# A helical minibinder for PaaJ

The binder covers a surface of phenylacetate-CoA oxygenase subunit PaaJ made of strands, neighbouring loops and a helical phenylalanine, mixing hydrophobic side chains with charged ones. Its first helix lies against the strands, while its second reaches across to the loops.

Target sequence: MVTTSAPRETTSRESAGHESAPRGATRLEEELRALAGAVPDPELPVLTLAELGVLRGLHVTGPGRVEVELTPTYTGCPAVEAMSADIERVLHEHGQAEVSVRTVLSPAWSTDDITAEGRRKLQEFGIAPPRPTGPAGPVMVGLAIRCPHCGSTETTLISRFSSTACKALRRCEACREPFDHFKEL

Starting binder, 68 residues: NRILRILESLEKELTSPLRQRIRELFDRIDRGGGDDDDELEAEIIRLHRLYNRIRIFFYRLRNRVRRQ

The predicted pose of the binder on its target:
Amino acid sequence: MVTTSAPRETTSRESAGHESAPRGATRLEEELRALAGAVPDPELPVLTLAELGVLRGLHVTGPGRVEVELTPTYTGCPAVEAMSADIERVLHEHGQAEVSVRTVLSPAWSTDDITAEGRRKLQEFGIAPPRPTGPAGPVMVGLAIRCPHCGSTETTLISRFSSTACKALRRCEACREPFDHFKEL
Amino acid sequence: NRILRILESLEKELTSPLRQRIRELFDRIDRGGGDDDDELEAEIIRLHRLYNRIRIFFYRLRNRVRRQ
Repeated sequence: MVTTSAPRETTSRESAGHESAPRGATRLEEELRALAGAVPDPELPVLTLAELGVLRGLHVTGPGRVEVELTPTYTGCPAVEAMSADIERVLHEHGQAEVSVRTVLSPAWSTDDITAEGRRKLQEFGIAPPRPTGPAGPVMVGLAIRCPHCGSTETTLISRFSSTACKALRRCEACREPFDHFKEL
Repeated sequence: NRILRILESLEKELTSPLRQRIRELFDRIDRGGGDDDDELEAEIIRLHRLYNRIRIFFYRLRNRVRRQ
């Protein structure tokens, strides 16, 4: 049953929407979702909200009225408030008079929600991306935390906390460079 | 783009001394194996935080330049 479990995002309603859903509403929602998703994460602007995986939904609920759903990461209200303000600003500039951003807590955000592009951007910026956590919850994965500079698997933990609580500080033993690791959650 | 290259060069000039100092502190930890490792680690963390602030500042600045 490969086709039913394969890339559900590429077979999403967006692909089918130009045939079965009201095209104006579907296209508007896709456009607004792209704008909201392009907002940088205020704490780590290397990633957009879409790449971080915190944008859970966007729905046009009436003329010029949009509801946006965000999930918090493991940092508190200040990050969510900043994200909401940025989303409101961007959507208002795009002509949406009423923007409501609300927090959804279920399902809980996981570092598995970070997209492949987000992981690539983290690596380019010198941050080791989180390893897959798997369907069994916080099950330890056997993959090494690789140095984002040289690719070595010989890396050691220096501190469980780096510039933010969501990152740990490590050292590569091969190239001797420090780097942040985005911790699994 | 010439401006982006200048920004990259300035970022390296500001961050290279921090990275060098962090490596020196790691070397002291490796040689010492001793009692002041906590102080050395705290200093490494402080320097790394400054390094990250500089990197984020230049990342935002480069993005503004790209939008021009």

All structures and binding effects here are computed rather than measured, and may be mistaken. Every change is to the binder, and each mutant is compared with the baseline, the best design so far.

## Ile3Arg and His48Phe

Do Ile3Arg and His48Phe reduce the binder's affinity for the target?

Prediction: No, they raise it.

In the second helix, His48 touches target Leu169 and hydrogen-bonds to Asp180. Phenylalanine gives up that bond but keeps both neighbours and adds target Pro178 and Phe179. Position 3 makes no lasting contact, so broader hydrophobic packing is the likelier cause. This mutant becomes the baseline.

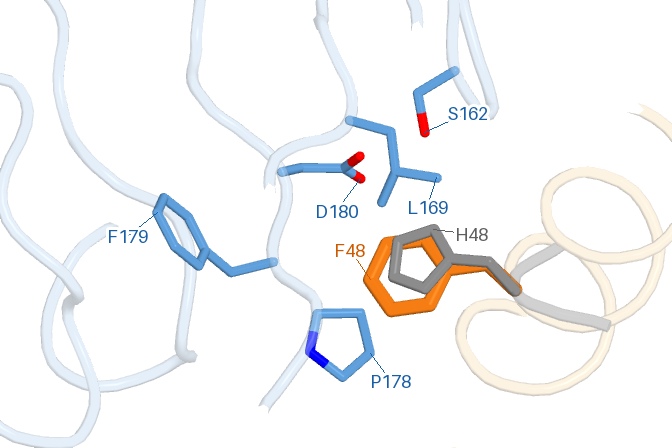
His48Phe beside target Leu169, Pro178, Phe179 and Asp180, with the old side chain gray, the new one orange and target residues blue. The close-ups each come from a single predicted structure, whose polar contacts are dashed; the text counts only contacts that most of the models share.

## Arg19Tyr and Arg60Phe

Do Arg19Tyr and Arg60Phe weaken the interaction?

Prediction: Yes, greatly.

In the first helix, Tyr19 replaces a salt bridge to target Glu177 with a hydrogen bond and packing, and binder Arg23 loses its bridge there too. In the second, Phe60 touches target Pro40 and Pro45 but cannot bond to Pro42's backbone. Leaving Glu177 without either positive partner may be costly. The baseline stays.

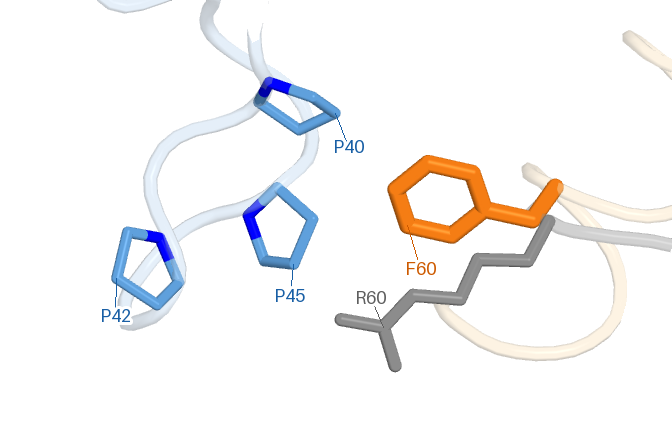
Arg60Phe near target Pro40, Pro42 and Pro45.

## Phe48Glu and Asn52Asp

Do Phe48Glu and Asn52Asp favour binding or disfavour it?

Prediction: They disfavour it.

Position 48 loses most of its packing, and position 52 its hydrogen bond to target Asp180. Both new carboxylates sit near that acidic residue, and repulsion probably outweighs Asp52's new bonds to target Lys167 and Ser163. Neither change is kept.

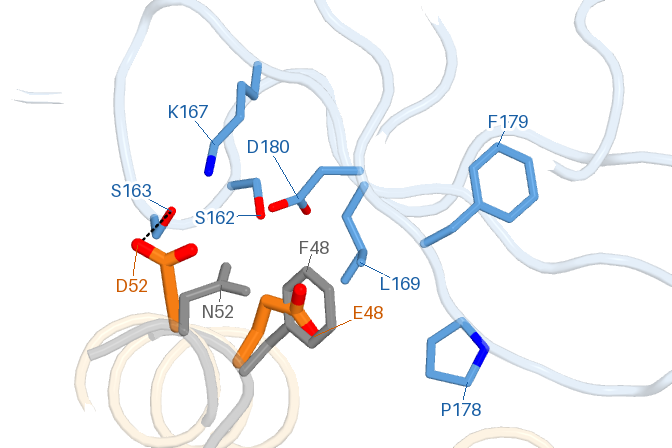
Phe48Glu and Asn52Asp with target Ser163, Lys167, Leu169 and Asp180.

## Leu4Ile and Ile45Val

Briefly, what do Leu4Ile and Ile45Val do to binding?

Prediction: They improve it.

Binder position 4 stays clear of the target. In the second helix, the smaller Val45 rests against target Ser162, whereas isoleucine meets Ser159. It may fit this loop better, though the contacts offer no clear explanation. Both changes join the baseline.

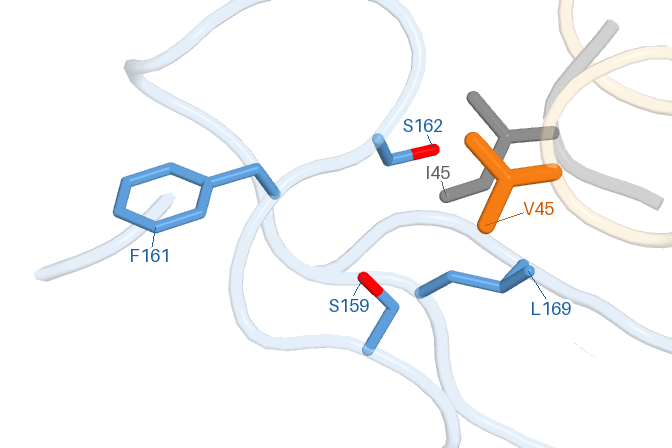
Ile45Val near target Ser159, Phe161 and Ser162.

## Asp30Trp and Tyr59Ile

What affinity change is expected from Asp30Trp with Tyr59Ile?

Prediction: A large decrease.

Binder Asp30, in the first helix, forms salt bridges with target Arg171 and Arg176, while tryptophan merely leans on Arg176. Ile59, in the second, keeps tyrosine's target neighbours Pro45, Val46 and Phe125. The lost charge pairing is the most visible cost, though either change could contribute. Both are dropped.

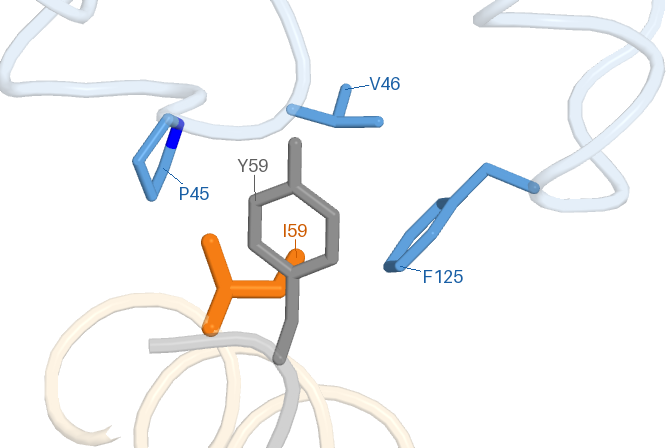
Tyr59Ile against target Pro45, Val46 and Phe125.

## Phe48His and Ile56Val

How would you characterise the outcome of Phe48His with Ile56Val?

Prediction: Impaired binding.

His48 regains its hydrogen bond to target Asp180 but lets go of Pro178 and Phe179. Two turns along, the shorter Val56 still reaches target Pro45 but misses Phe125. Both changes thin the hydrophobic packing, which the bond apparently cannot offset. The baseline stands.

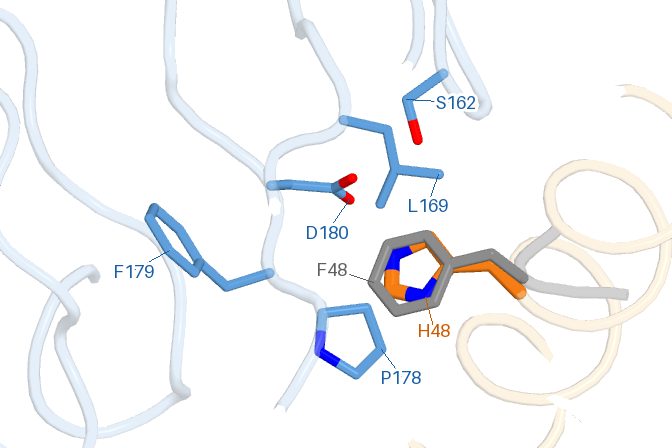
Phe48His with target Leu169, Pro178, Phe179 and Asp180.

## Glu41Phe and Tyr59Ile

Do Glu41Phe and Tyr59Ile reduce affinity?

Prediction: Yes, they reduce it.

Early in the second helix, Phe41 touches target Ile158 just as glutamate does, and Ile59 again retains its neighbours. The contacts leave the loss unexplained, although two setbacks involving Ile59 suggest that tyrosine's broad ring matters. Neither change is kept.

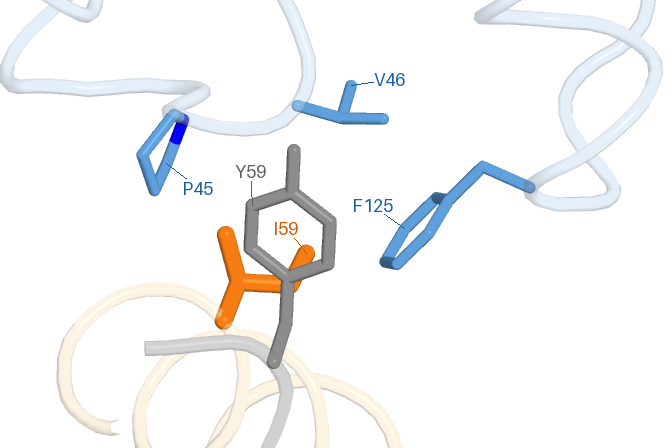
Tyr59Ile beside target Pro45, Val46 and Phe125.

## Arg23Leu, Phe26Ala, Asp30Asn and Asn52Leu

Do Arg23Leu, Phe26Ala, Asp30Asn and Asn52Leu weaken the interaction?

Prediction: Yes, they weaken it.

Leu23 rests on target Arg171 and Arg176 but forfeits the Glu177 salt bridge and backbone hydrogen bonds. Ala26 removes a first-helix ring that covers target Ile158, Arg171 and Pro178. Neutral Asn30 loses both salt bridges, and Leu52 only grazes the target, without bonding to Asp180. No single loss can be blamed, and the baseline stays.

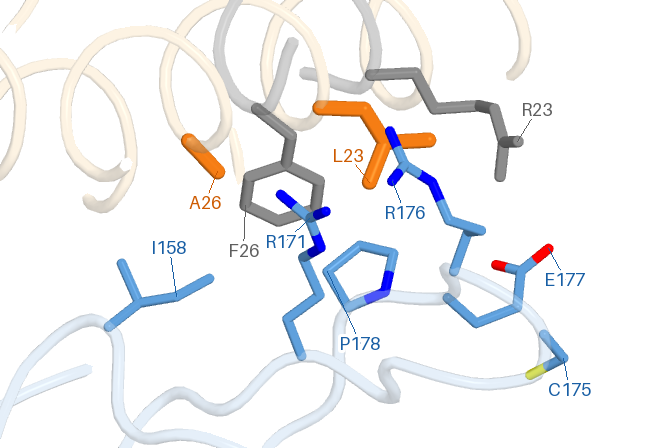
Arg23Leu and Phe26Ala facing target Ile158, Arg171, Arg176, Glu177 and Pro178.

## Ile44Tyr and Asn52Lys

Do Ile44Tyr and Asn52Lys favour binding or disfavour it?

Prediction: They strongly disfavour it.

Binder Tyr44 fills out contact with target Leu169 and Pro178, while Lys52 pairs with Asp180 and hydrogen-bonds to Ser162. Elsewhere, binder Asp30 loses target Arg176, and binder Arg49 no longer rests on Ser163. The larger side chains may shift the helices, so attractive new contacts need not help overall. Both changes are dropped.

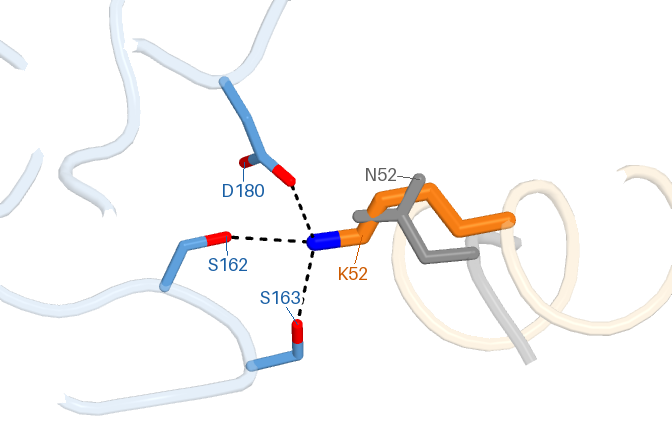
Asn52Lys with target Ser162, Ser163 and Asp180.

## Arg23His, Phe26Tyr, Arg55Leu and Arg60Glu

Briefly, what do Arg23His, Phe26Tyr, Arg55Leu and Arg60Glu do to binding?

Prediction: They impair it severely.

His23 loses the salt bridge to target Glu177, while Tyr26 keeps phenylalanine's contacts. Leu55 and Glu60 cannot donate side-chain hydrogen bonds to the backbone of target Phe125 and Pro42. Binder Asp30 also parts from Arg176, and Tyr59 from Pro45. Losses on both helices probably add up, and nothing is kept.

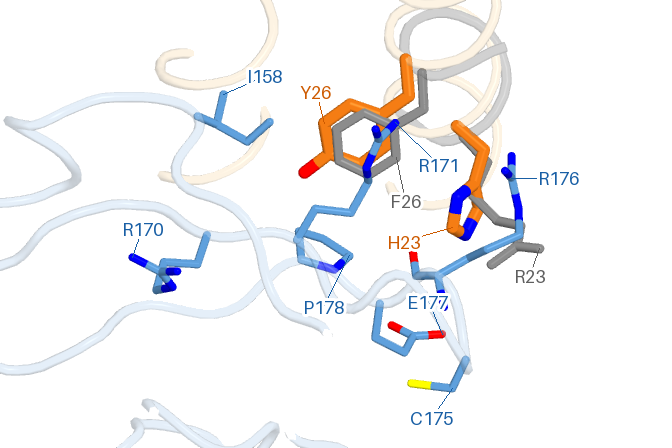
Phe26Tyr and Arg23His near target Ile158, Arg171, Arg176, Glu177 and Pro178.

## Ser16Thr, Phe48Tyr, Leu50Ile and Arg55Lys

What affinity change is expected from Ser16Thr, Phe48Tyr, Leu50Ile and Arg55Lys?

Prediction: None to speak of.

Binder positions 16 and 50 lie outside the interface. Tyr48 preserves the ring's packing, and Lys55 still touches target Phe125 and bonds to its backbone. Similar chemistry seems to do the same job, and the baseline is retained.

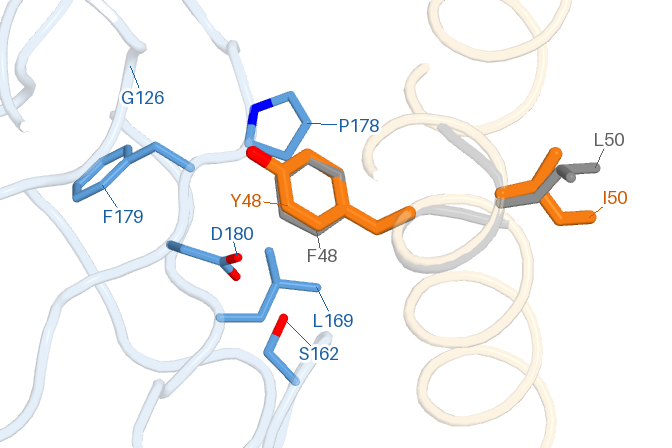
Phe48Tyr and Leu50Ile, with target Leu169, Pro178, Phe179 and Asp180.

## Arg23Tyr, Leu40Ile, Asn52Met and Arg67Asn

How would you characterise the outcome of Arg23Tyr, Leu40Ile, Asn52Met and Arg67Asn?

Prediction: Improved binding.

Tyr23 lies against target Arg176 and hydrogen-bonds to Glu177, giving up a salt bridge but removing a positive charge from beside Arg176. Met52 trades its bond to target Asp180 for packing against Phe125, Ile127 and Ser163, perhaps reaching where branched leucine cannot. Binder positions 40 and 67 make no lasting contact. The credit cannot be divided, and all four changes enter the baseline.

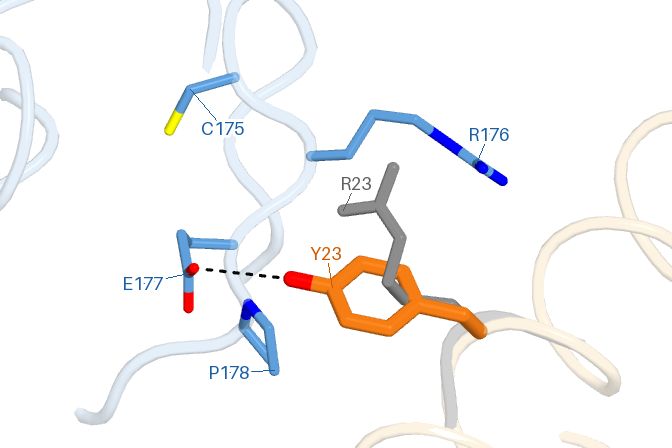
Arg23Tyr beside target Arg176, Glu177 and Pro178.

## Glu8Gln, Phe26Leu, Phe48His and Arg55Lys

Do Glu8Gln, Phe26Leu, Phe48His and Arg55Lys reduce affinity?

Prediction: Yes, they reduce it.

Leu26 retains target Arg171 but misses Ile158 and Pro178. His48 bonds to Asp180 while again losing Pro178 and Phe179. Binder position 8 is off the interface and Lys55 preserves its contacts, so the two missing phenylalanines are the likely cause. The baseline stays.

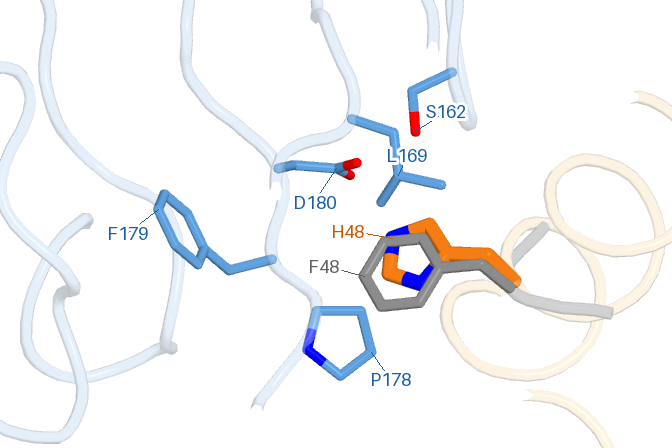
Phe48His against target Leu169, Pro178, Phe179 and Asp180.

## Tyr23His, Asp27Phe, Asp30Met and Arg60Val

Do Tyr23His, Asp27Phe, Asp30Met and Arg60Val weaken the interaction?

Prediction: Yes, they weaken it.

His23 only brushes the target, losing the hydrogen bond to Glu177. Phe27 and Met30 erase the first helix's salt bridges to target Arg171 and Arg176, with little packing in return. Val60 touches target Pro45 without bonding to Pro42. The lost acids are plausible culprits, and no change is kept.

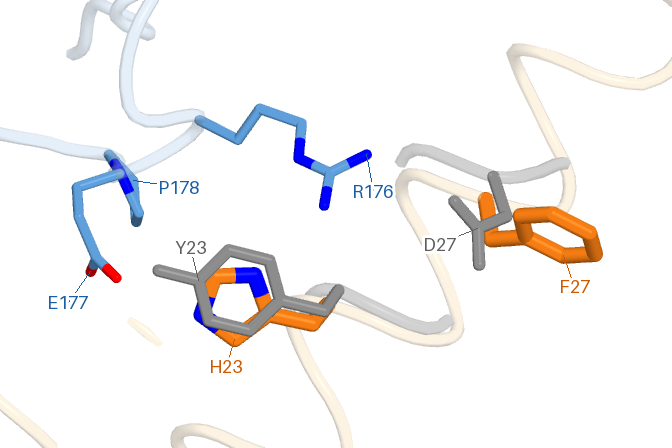
Tyr23His and Asp27Phe near target Arg176, Glu177 and Pro178.

## Phe26Tyr and Arg60Phe

Do Phe26Tyr and Arg60Phe favour binding or disfavour it?

Prediction: They disfavour it.

Tyr26 keeps its packing and adds a hydrogen bond to target Arg176's backbone. Phe60 stays on target Pro45 but loses the bond to Pro42. The contacts do not settle the cause, though each change also appears in an earlier setback. The baseline stands.

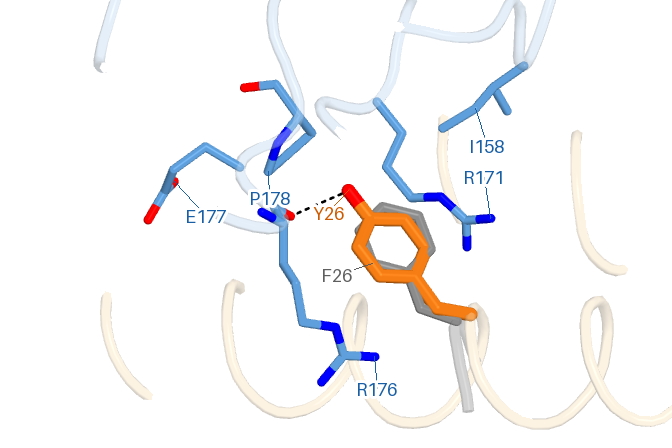
Phe26Tyr with target Ile158, Arg171, Arg176 and Pro178.

## Tyr23Gln and Arg60Met

Briefly, what do Tyr23Gln and Arg60Met do to binding?

Prediction: They have no appreciable effect.

Gln23 hydrogen-bonds to target Arg176 instead of Glu177, perhaps an even exchange. Met60 touches target Pro45 without bonding to Pro42, suggesting that this bond is dispensable. The baseline is retained.

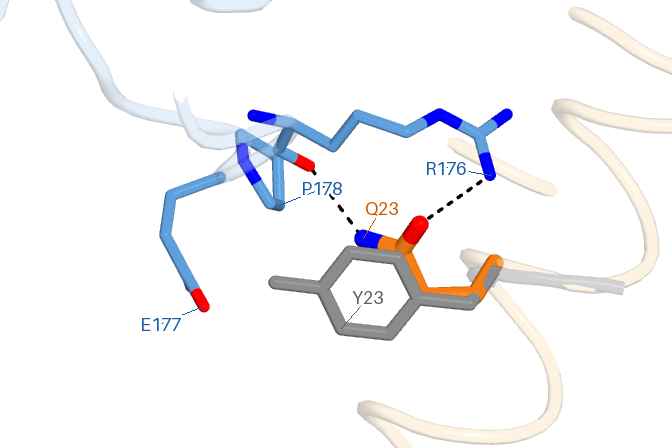
Tyr23Gln beside target Arg176, Glu177 and Pro178.

## Arg49Lys and Arg60Ile

What affinity change is expected from Arg49Lys with Arg60Ile?

Prediction: Essentially none.

In the second helix, Lys49 stays against target Ser163 and Ile60 against Pro45. Their backbone hydrogen bonds to target Ser162 and Pro42 disappear, and binder Phe26 and Glu41 slip off Ile158, apparently at little cost. Neither change is adopted.

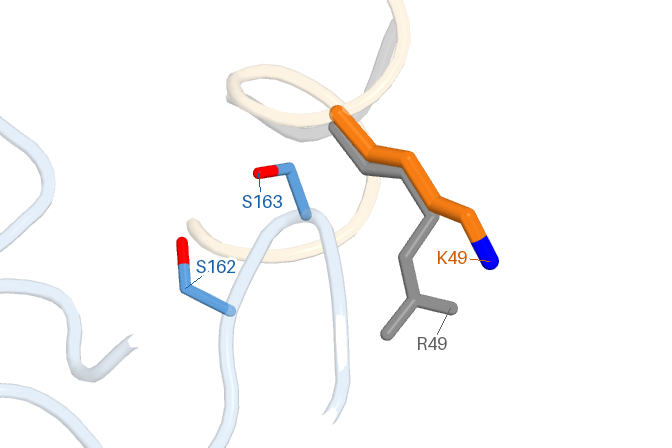
Arg49Lys near target Ser162 and Ser163.

## What PaaJ wants from a binder

The best design carries Ile3Arg, Leu4Ile, Arg23Tyr, Leu40Ile, Ile45Val, His48Phe, Asn52Met and Arg67Asn. It is predicted to bind far better than the starting design, with a confidently modelled interface.

Final sequence: NRRIRILESLEKELTSPLRQRIYELFDRIDRGGGDDDDEIEAEIVRLFRLYMRIRIFFYRLRNRVRNQ

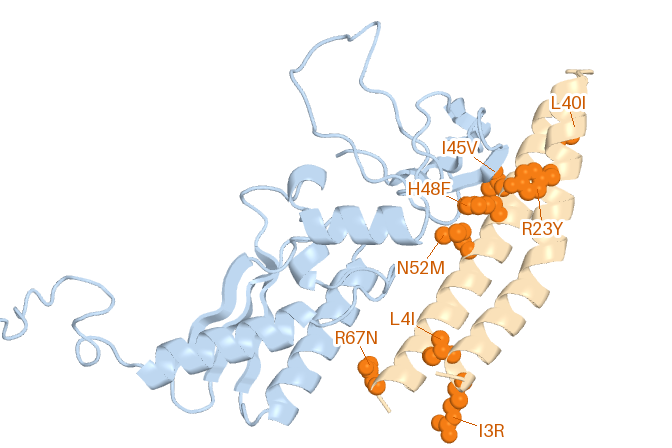
The final complex, with the target pale blue, the binder pale orange and side chains that differ from the start as orange spheres.

On the binder's first helix, the predictions favour complementary charge: Arg19 for target Glu177, and Asp27 and Asp30 for the target's Arg171 and Arg176 pair. Position 23 suits a neutral hydrogen-bonding residue such as tyrosine or glutamine, and position 26 suits phenylalanine over target Pro178.

On the second helix, they favour hydrophobic coverage: a small valine at 45, phenylalanine or tyrosine at 48 over target Leu169, Pro178 and Phe179, and Met52, Ile56 and Tyr59 around target Phe125. Position 55 accepts arginine or lysine to bond with that residue's backbone, while position 60 tolerates methionine or isoleucine in place of arginine.

Since changes always come in groups, single-position lessons remain inferences. The predictions argue against acids near target Asp180, removing the binder's Asp30, shrinking the side chains at 26, 48, 56 or 59, and adding bulk at 44 and 52 together merely to gain contacts.